A lysine at the edge of a hydrophobic patch was the most distinctive residue of this site on CheW, a chemotaxis protein from Bacillaceae. The binder was a nanobody, and both chains are numbered sequentially as shown.

Target sequence: MSEAVEQVTKHIVFKLDTEYYGIPVESVGSIERVQKITRVPNTKPYMKGVMNLRGIITPIIDLRKKFGLESIDFDDQTRILIVQLQDMTVGFIVDEANDVIDLGSSTIEPPPEAFNSTHVDYIKGVTKENNRLIVLLDLEKVLHEEEELASNQS

Starting nanobody: EVQLVESGGGLVQAGGSLRLSCAASGFTFDSAIDYWYRQAPGKQRVVVASIDSDGETDYSNSVKGRFTISRDNAKNTVYLQMNSLKPEDTAVYYCARVELYGYLVSLHWGQGTQVTVSS

Modelled complex:
Amino acid sequence: MSEAVEQVTKHIVFKLDTEYYGIPVESVGSIERVQKITRVPNTKPYMKGVMNLRGIITPIIDLRKKFGLESIDFDDQTRILIVQLQDMTVGFIVDEANDVIDLGSSTIEPPPEAFNSTHVDYIKGVTKENNRLIVLLDLEKVLHEEEELASNQS
Amino acid sequence: EVQLVESGGGLVQAGGSLRLSCAASGFTFDSAIDYWYRQAPGKQRVVVASIDSDGETDYSNSVKGRFTISRDNAKNTVYLQMNSLKPEDTAVYYCARVELYGYLVSLHWGQGTQVTVSS
């Protein structure tokens, strides 16, 4: 007889358009309301600018735009997820972020083949919670910089 | 690496004017913002004004209409024209430059210049 040890991890659940997404809670330093974002020119289209978060200048990306979705005006539900991965700190603008769930590792399935291809490269897996599909993001892929390939044009 | 050197601080009477300069030397990136910050005695350092490489500006409410930030790209120098000075404007003024390369933030500070406004 073999026993599988169920790993339970907490995930922040956020919304973009009509879909729910999850990222590990340990990757989120804070969830902020929208504050002044100062535009920085000559950056990628999804780079909204920088925000001064209590003395720390943090780059802020429009996650809808990075996923190929239409940008929308901010409202009272809009949140900025301050995501920390390795040496990077980046803010994600999301439509809302009011939920935390416990996930067992055995509940995670591969994304369906018919899933929207706009951002499929960023998906680690999917899970169901309370009759909603939650798309688990691979933060390393979301924040992967293609700068090495782009800067090798010598 | 970029180096920032402020100048133009000093003692001035209330209602007077000063012009601060921030000369930058070293590298420059296209994706940059220049700031003026100030730190009053016993207070936290706060943003006063910003200007990006396209010339777009922003100001704190406390200085809007009185201070003007500008940039001379040929001299790689950012200025802060301070008019209608008040004793509350007394602070050490710092220039700062934020550069973005991908997701990496590079923040550079000057040494600061004292502005004292007497009543």

In the starting model, the binder's CDR3 covered the patch, with Y103 hydrogen-bonded to that lysine, K66. CDR1 lay along the target loop from T38 to N42, and CDR2 aspartates paired with the target's K36 and R39. Each mutant was compared with its parent, the best design up to that point. All structures and effects described here are predictions from models, untested by experiment.

## Y103N

Replacing the binder's Y103 with asparagine was expected to hurt. The tyrosine had lain among the target's Y46, M47, I61, M88, V90 and L143 while hydrogen-bonding to K66. The mutant could not be placed reliably, so its contacts were unknown, but a small polar amide was probably a poor match for so much nonpolar surface.

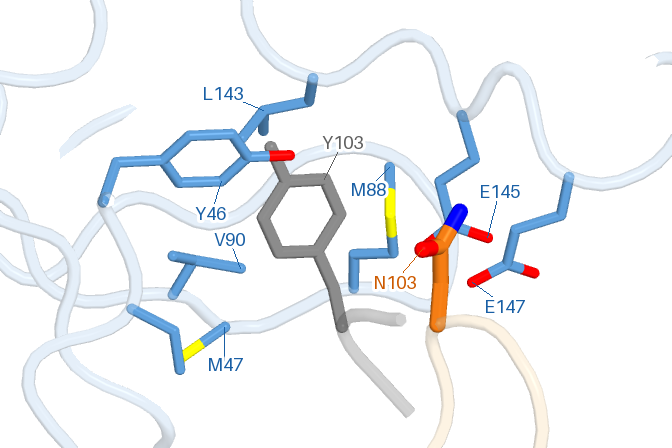
Y103N laid onto the parent's pose, with the old side chain in gray, the new one in orange and target residues including Y46, M47 and L143 in blue. Only one of the repeated predictions is pictured each time, with dashes for its possible hydrogen bonds; the description keeps to bonds found in a majority of the models.

## Y103K

Lysine at the same position, Y103K, was also expected to hurt. Again the model settled on no trustworthy pose. Lysine has length but lacks the broad face of a ring, and in the tyrosine's place it would presumably have brought a positive charge close to the target's K66.

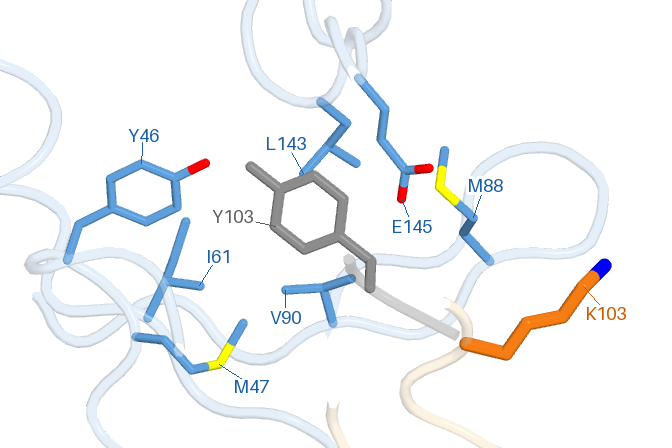
Y103K superimposed on the parent's pose, near target residues Y46, M47, I61 and V90.

## D30E and Y103D

Together, D30E and Y103D were expected to hurt. In the parent, D30 of CDR1 rested against the target's N42 and bonded to it through the backbone; the mutant's pose was too uncertain to read. A carboxylate in the hydrophobic patch seemed the likelier cause, given the other substitutions at 103, although D30E was never examined alone.

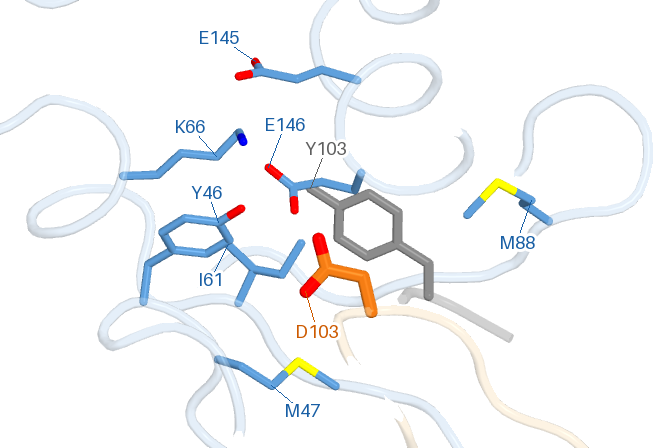
Y103D with target residues including Y46, M47, K66 and M88.

## L104R

The CDR3 substitution L104R was expected to help. Leucine had made no consistent contact with CheW, whereas arginine formed salt bridges with the target's D87 and E145 and lay against M88. Its hydrocarbon stem and charged tip appeared to suit a methionine with acidic neighbours. Elsewhere, the binder's D52 lost contact with R39 and P41, and its L100 with V50. This mutant became the parent.

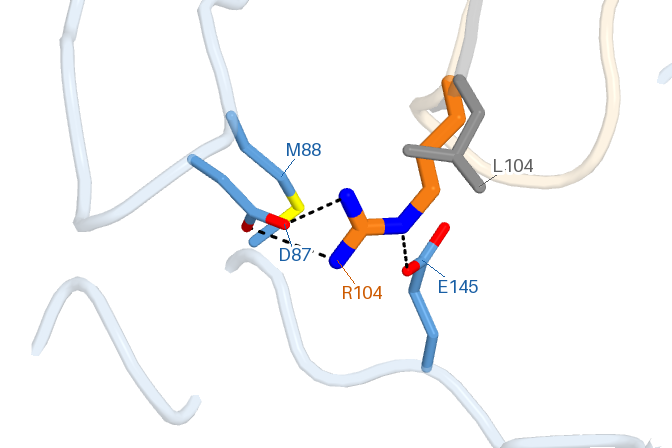
L104R beside the target's D87, M88 and E145.

## R104Y

Exchanging the new arginine for tyrosine, R104Y, was expected to make little difference. Tyrosine gave up both salt bridges but hydrogen-bonded to the target's D87 and still met M88. In CDR2, D52 regained its contacts with the target's R39 and P41, and S53 bonded to N42. A positive charge at 104 therefore seemed dispensable if the side chain reached M88 and offered D87 a polar partner. The parent kept arginine.

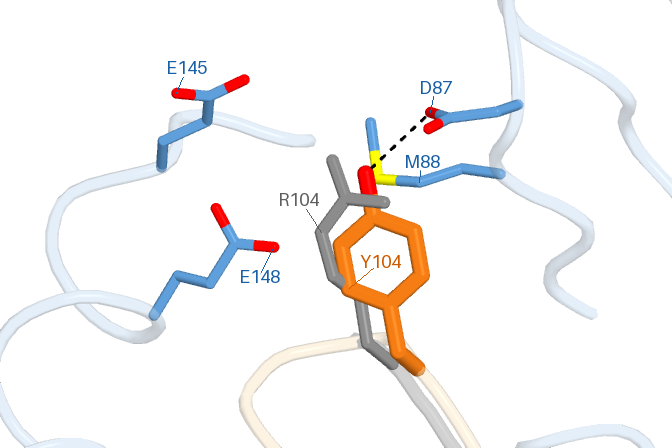
R104Y with target residues D87, M88, E145 and E148.

## A32Y and I33V

Two CDR1 substitutions, A32Y and I33V, were jointly expected to help. Their own contacts hardly explained why: tyrosine, like alanine, only grazed the target's V40 and P41, and valine met T38 and V40 as isoleucine had. Nearby, the binder's S31 gained packing against N42, and its D52 and D54 against P41. The loops may have settled more closely onto CheW, but neither substitution could be credited separately. Both were carried forward.

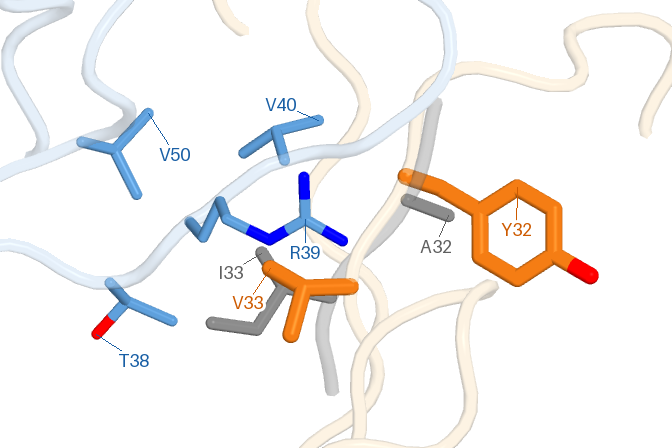
A32Y and I33V near the target's T38, R39, V40 and V50.

## Y32M and Y35T

The combination of Y32M and Y35T was expected to hurt. Methionine kept only a faint contact with the target's P41, and threonine lost the light touch that Y35 had made on T38 and V50. Packing also disappeared between the binder's S31 and N42, and between its L100 and P59. One or both tyrosines may have supported neighbouring interface residues, and the parent retained both.

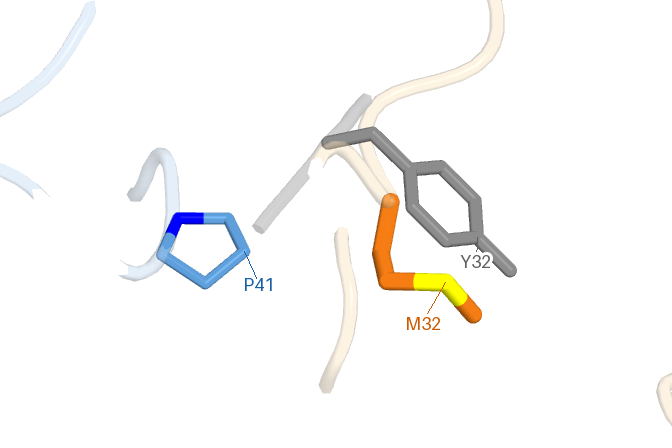
Y32M near the target's P41, with the parent laid onto the mutant's pose.

## V105Y

In CDR3, V105Y was expected neither to help nor to hurt. Tyrosine preserved valine's packing against the target strand residues I57 and P59 and added a hydrogen bond to the I57 backbone. The binder's L100 gained contact with V50, while its Y103 lost M47. There seemed to be room for a ring, with gains and losses roughly cancelling, and valine stayed.

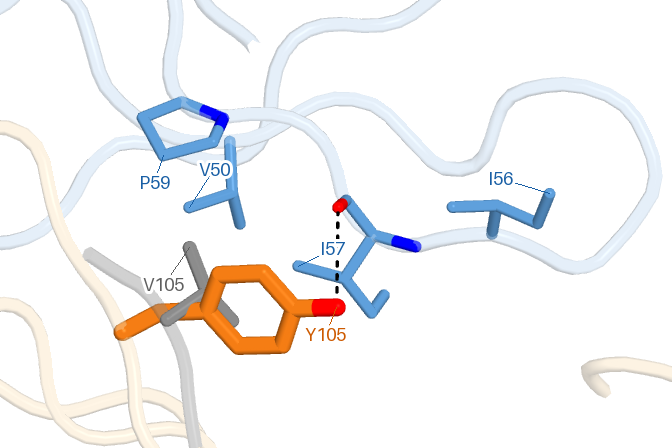
V105Y alongside target residues V50, I56, I57 and P59.

## D52L

Changing the CDR2 aspartate to leucine, D52L, was expected to help. Aspartate had touched the target's P41 and formed a salt bridge with R39, although that bridge came and went between models. Leucine packed against both residues. Because the binder's D54 and E56 could also pair with R39, another acid may have been worth less than a nonpolar cover for the arginine stem and proline ring. The leucine mutant became the parent.

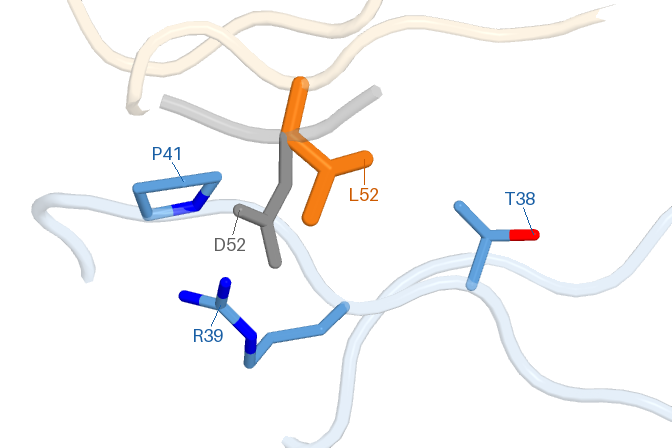
D52L against the target's T38, R39 and P41.

## L52F

The further substitution L52F was expected to hurt badly. Phenylalanine still met the target's R39 and P41 and now reached T38, while the binder's V33 lost its own contact with T38. The larger, rigid ring may have crowded the space shared by CDR1 and CDR2. Taken with aspartate and leucine, it suggested that this position needed the appropriate size as well as a nonpolar surface.

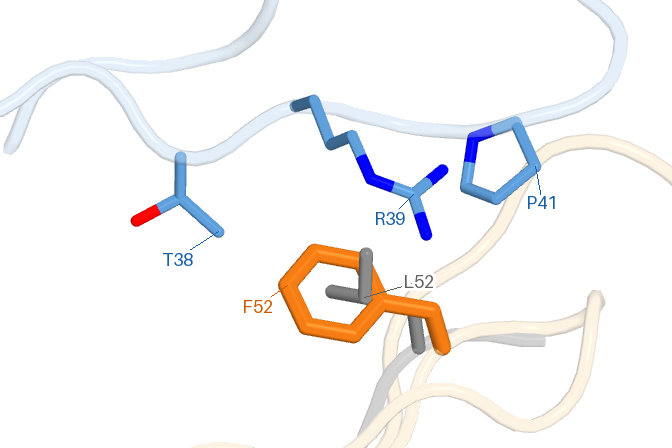
L52F with target residues T38, R39 and P41.

## Y35E and L100S

Made together on the L52 parent, Y35E and L100S were expected to hurt. The binder's L100 had spanned the target's V40, T43, M47 and P59, but serine reached only V40, and Y103 in the same CDR lost M47 and V90. Glutamate at 35 still brushed the target's T38 but no longer V50. Lost hydrophobic packing was a plausible cause, though the new charge could have contributed.

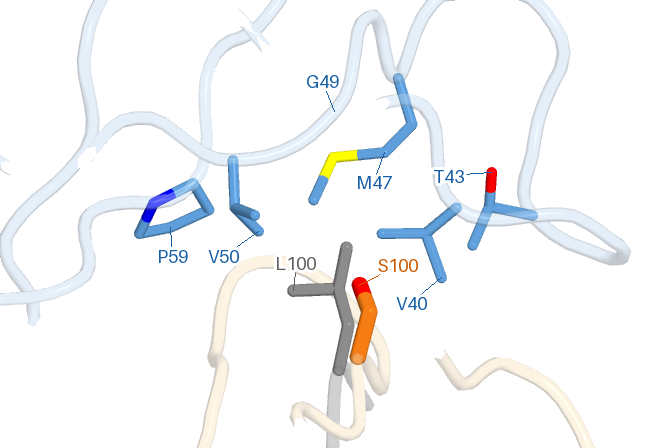
L100S among target residues including V40, T43, M47 and P59.

## Y101H

No appreciable change was expected from Y101H. The CDR3 tyrosine had leaned on the target's E148, whereas histidine only skimmed E145, and the binder's Y103 picked up a contact with M88. Packing against this acidic stretch near the end of CheW apparently contributed little. The parent kept tyrosine.

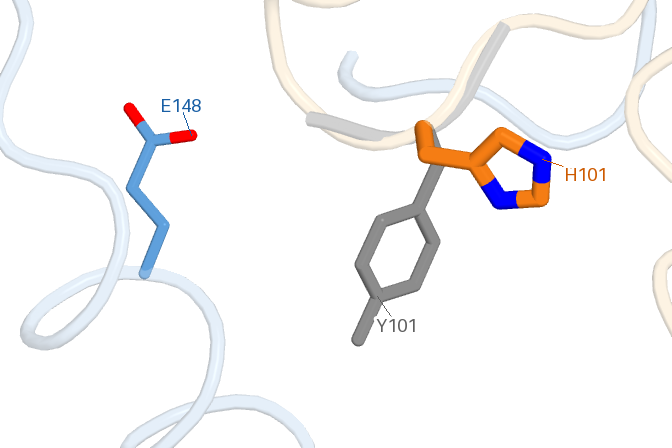
Y101H beside the target's E148.

## V98L

Lengthening another CDR3 side chain with V98L was expected to be neutral. Both valine and leucine sat against the target's V50 and I57, so the extra carbon found no new partner. The binder's Y103 gained M88, while its S31 lost a hydrogen bond to the N42 backbone. Either aliphatic residue seemed adequate here, and valine remained.

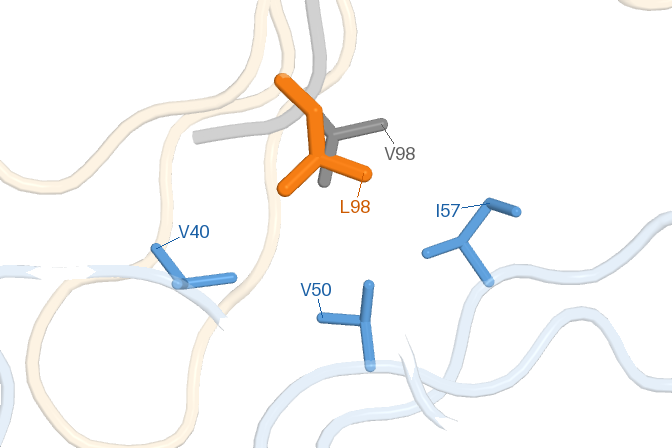
V98L near target residues V40, V50 and I57.

## Y32G and L100I

Pairing Y32G with L100I was expected to hurt. Glycine, like tyrosine, scarcely met the target's V40 and P41. Isoleucine kept leucine's contacts with V40, T43 and M47 but traded P59 for V50. The binder also lost the packing of D30 on N42, the bond from S31 to the N42 backbone and the contact of Y103 with M47. Glycine may have loosened CDR1, or isoleucine's branching may have shifted CDR3; this mutant could not distinguish the two.

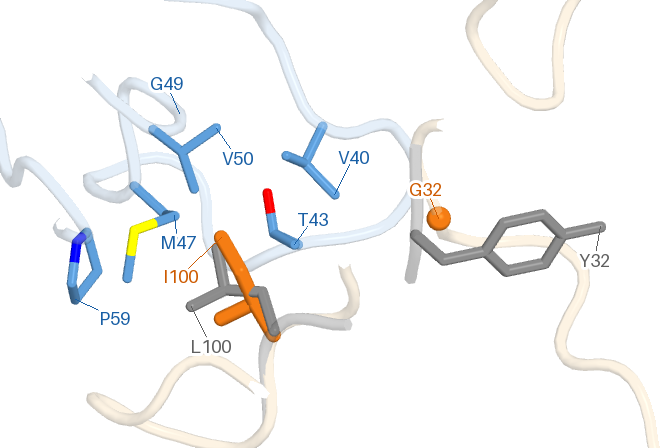
L100I and Y32G with target residues including V40, M47, V50 and P59.

## L52D and Y103V

The double substitution L52D and Y103V was expected to hurt. Aspartate restored its salt bridge to the target's R39, but the binder's E56 lost its own, suggesting that the acids competed. Valine at 103 touched only the target's V90 and E146, forfeiting tyrosine's hydrogen bonds to Y46 and K66 and most of its packing. The binder's R104 also lost its bridge to E145. Scattered gains, such as binder F29 against target Q153, did not compensate, and both substitutions probably carried a cost.

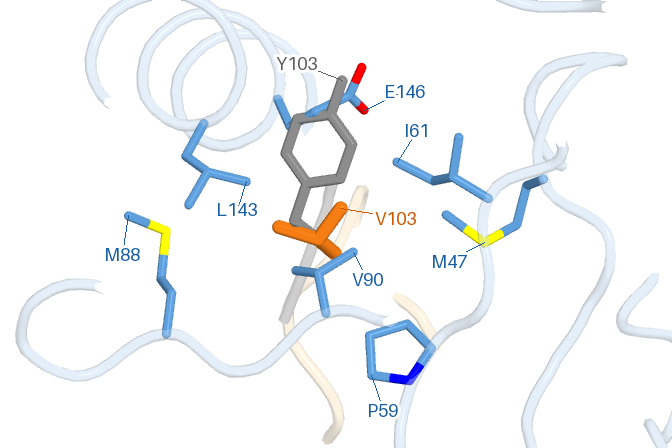
Y103V among target residues including M47, I61, V90 and E146.

## S53I

The CDR2 substitution S53I was expected to have essentially no effect. Serine had lain at the fringe of the target's P41 and N42, and isoleucine packed against P41. However, the binder's D54 lost its contact with that proline, and its S31 lost the bond to the N42 backbone. The new packing seemed merely to replace other contacts, and serine was retained.

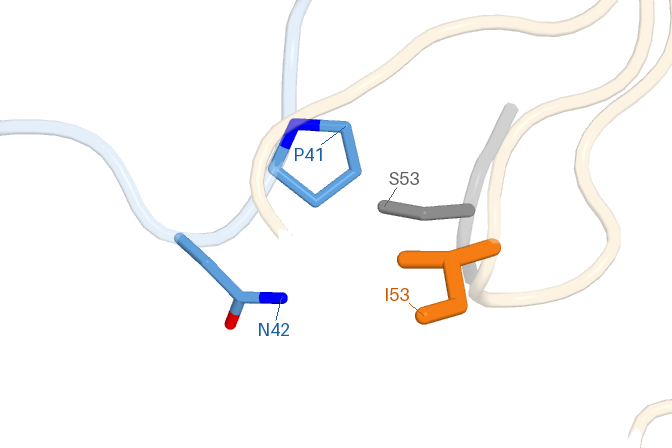
S53I next to the target's P41 and N42.

## Y32F

Removing a hydroxyl through Y32F was expected to leave binding much as it was. Both rings made only glancing contact with the target's V40 and P41, and the binder's S31 gained a hydrogen bond to the P41 backbone. Whatever tyrosine contributed here apparently did not depend on its hydroxyl. The parent was unchanged.

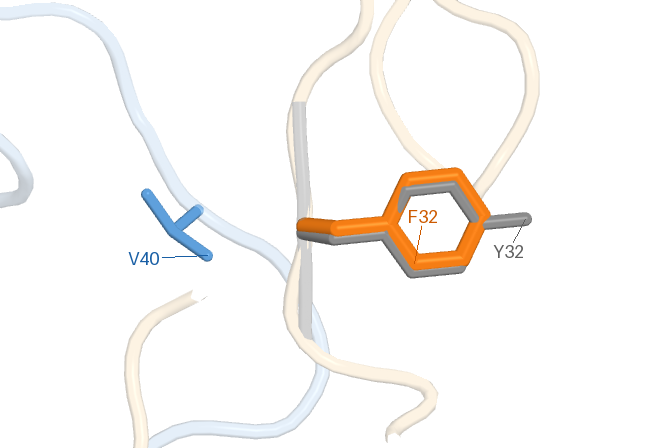
Y32F near the target's V40.

## V33Q

With V33Q in CDR1, neither help nor harm was expected. Glutamine kept valine's packing against the target's T38 and V40 and hydrogen-bonded to the backbone of T38 and R39. The binder's S31 gained a bond to the P41 backbone, while its V98 lost I57. The new bonds may only have repaid the cost of removing water from the amide, and valine stayed.

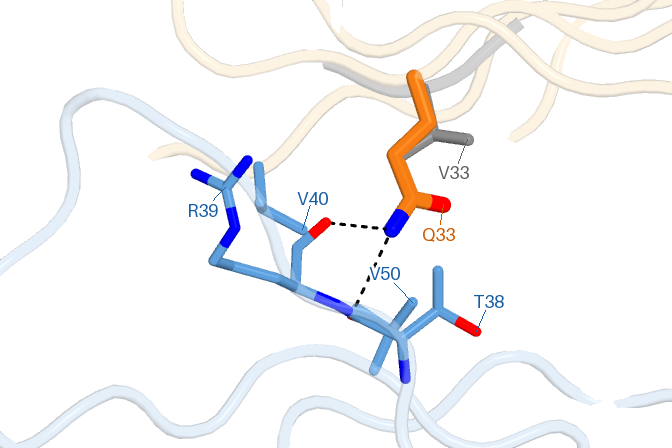
V33Q with target residues T38, R39, V40 and V50.

## The final design and the preferences of the site

The best design of the series carried A32Y, I33V, D52L and L104R. It was predicted to be far better than the starting nanobody, and its interface was modelled with confidence.

Final sequence: EVQLVESGGGLVQAGGSLRLSCAASGFTFDSYVDYWYRQAPGKQRVVVASILSDGETDYSNSVKGRFTISRDNAKNTVYLQMNSLKPEDTAVYYCARVELYGYRVSLHWGQGTQVTVSS

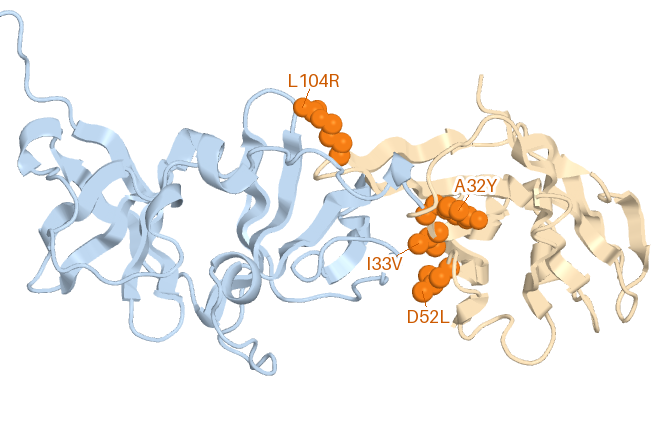
The final complex, with CheW in pale blue, the nanobody in pale orange and the side chains that differ from the start as orange spheres.

The predictions favored a binder whose CDR3 filled the hydrophobic patch of CheW. Tyrosine at 103 combined broad packing with hydrogen bonds to the target's Y46 and K66, flanked by leucine at 100 and by side chains at 98 and 105 that covered the target's I57. Position 104 did best with a long, polar-tipped residue, arginine or tyrosine, reaching the target's D87 and M88.

Along the target loop from K36 to N42, the models favored leucine at binder position 52, with the binder's D54, E56 and D58 supplying salt bridges and its D30 and S31 holding N42. An aromatic residue at 32 with valine at 33 fared well, and the alternatives tried singly at 33, 53, 98, 101 and 105 were tolerated without gain. The predictions disfavored small or charged residues at 103, and aspartate or especially phenylalanine at 52. They also cautioned against replacing L100 or Y35, or removing the ring at 32, although that evidence came only from double mutants.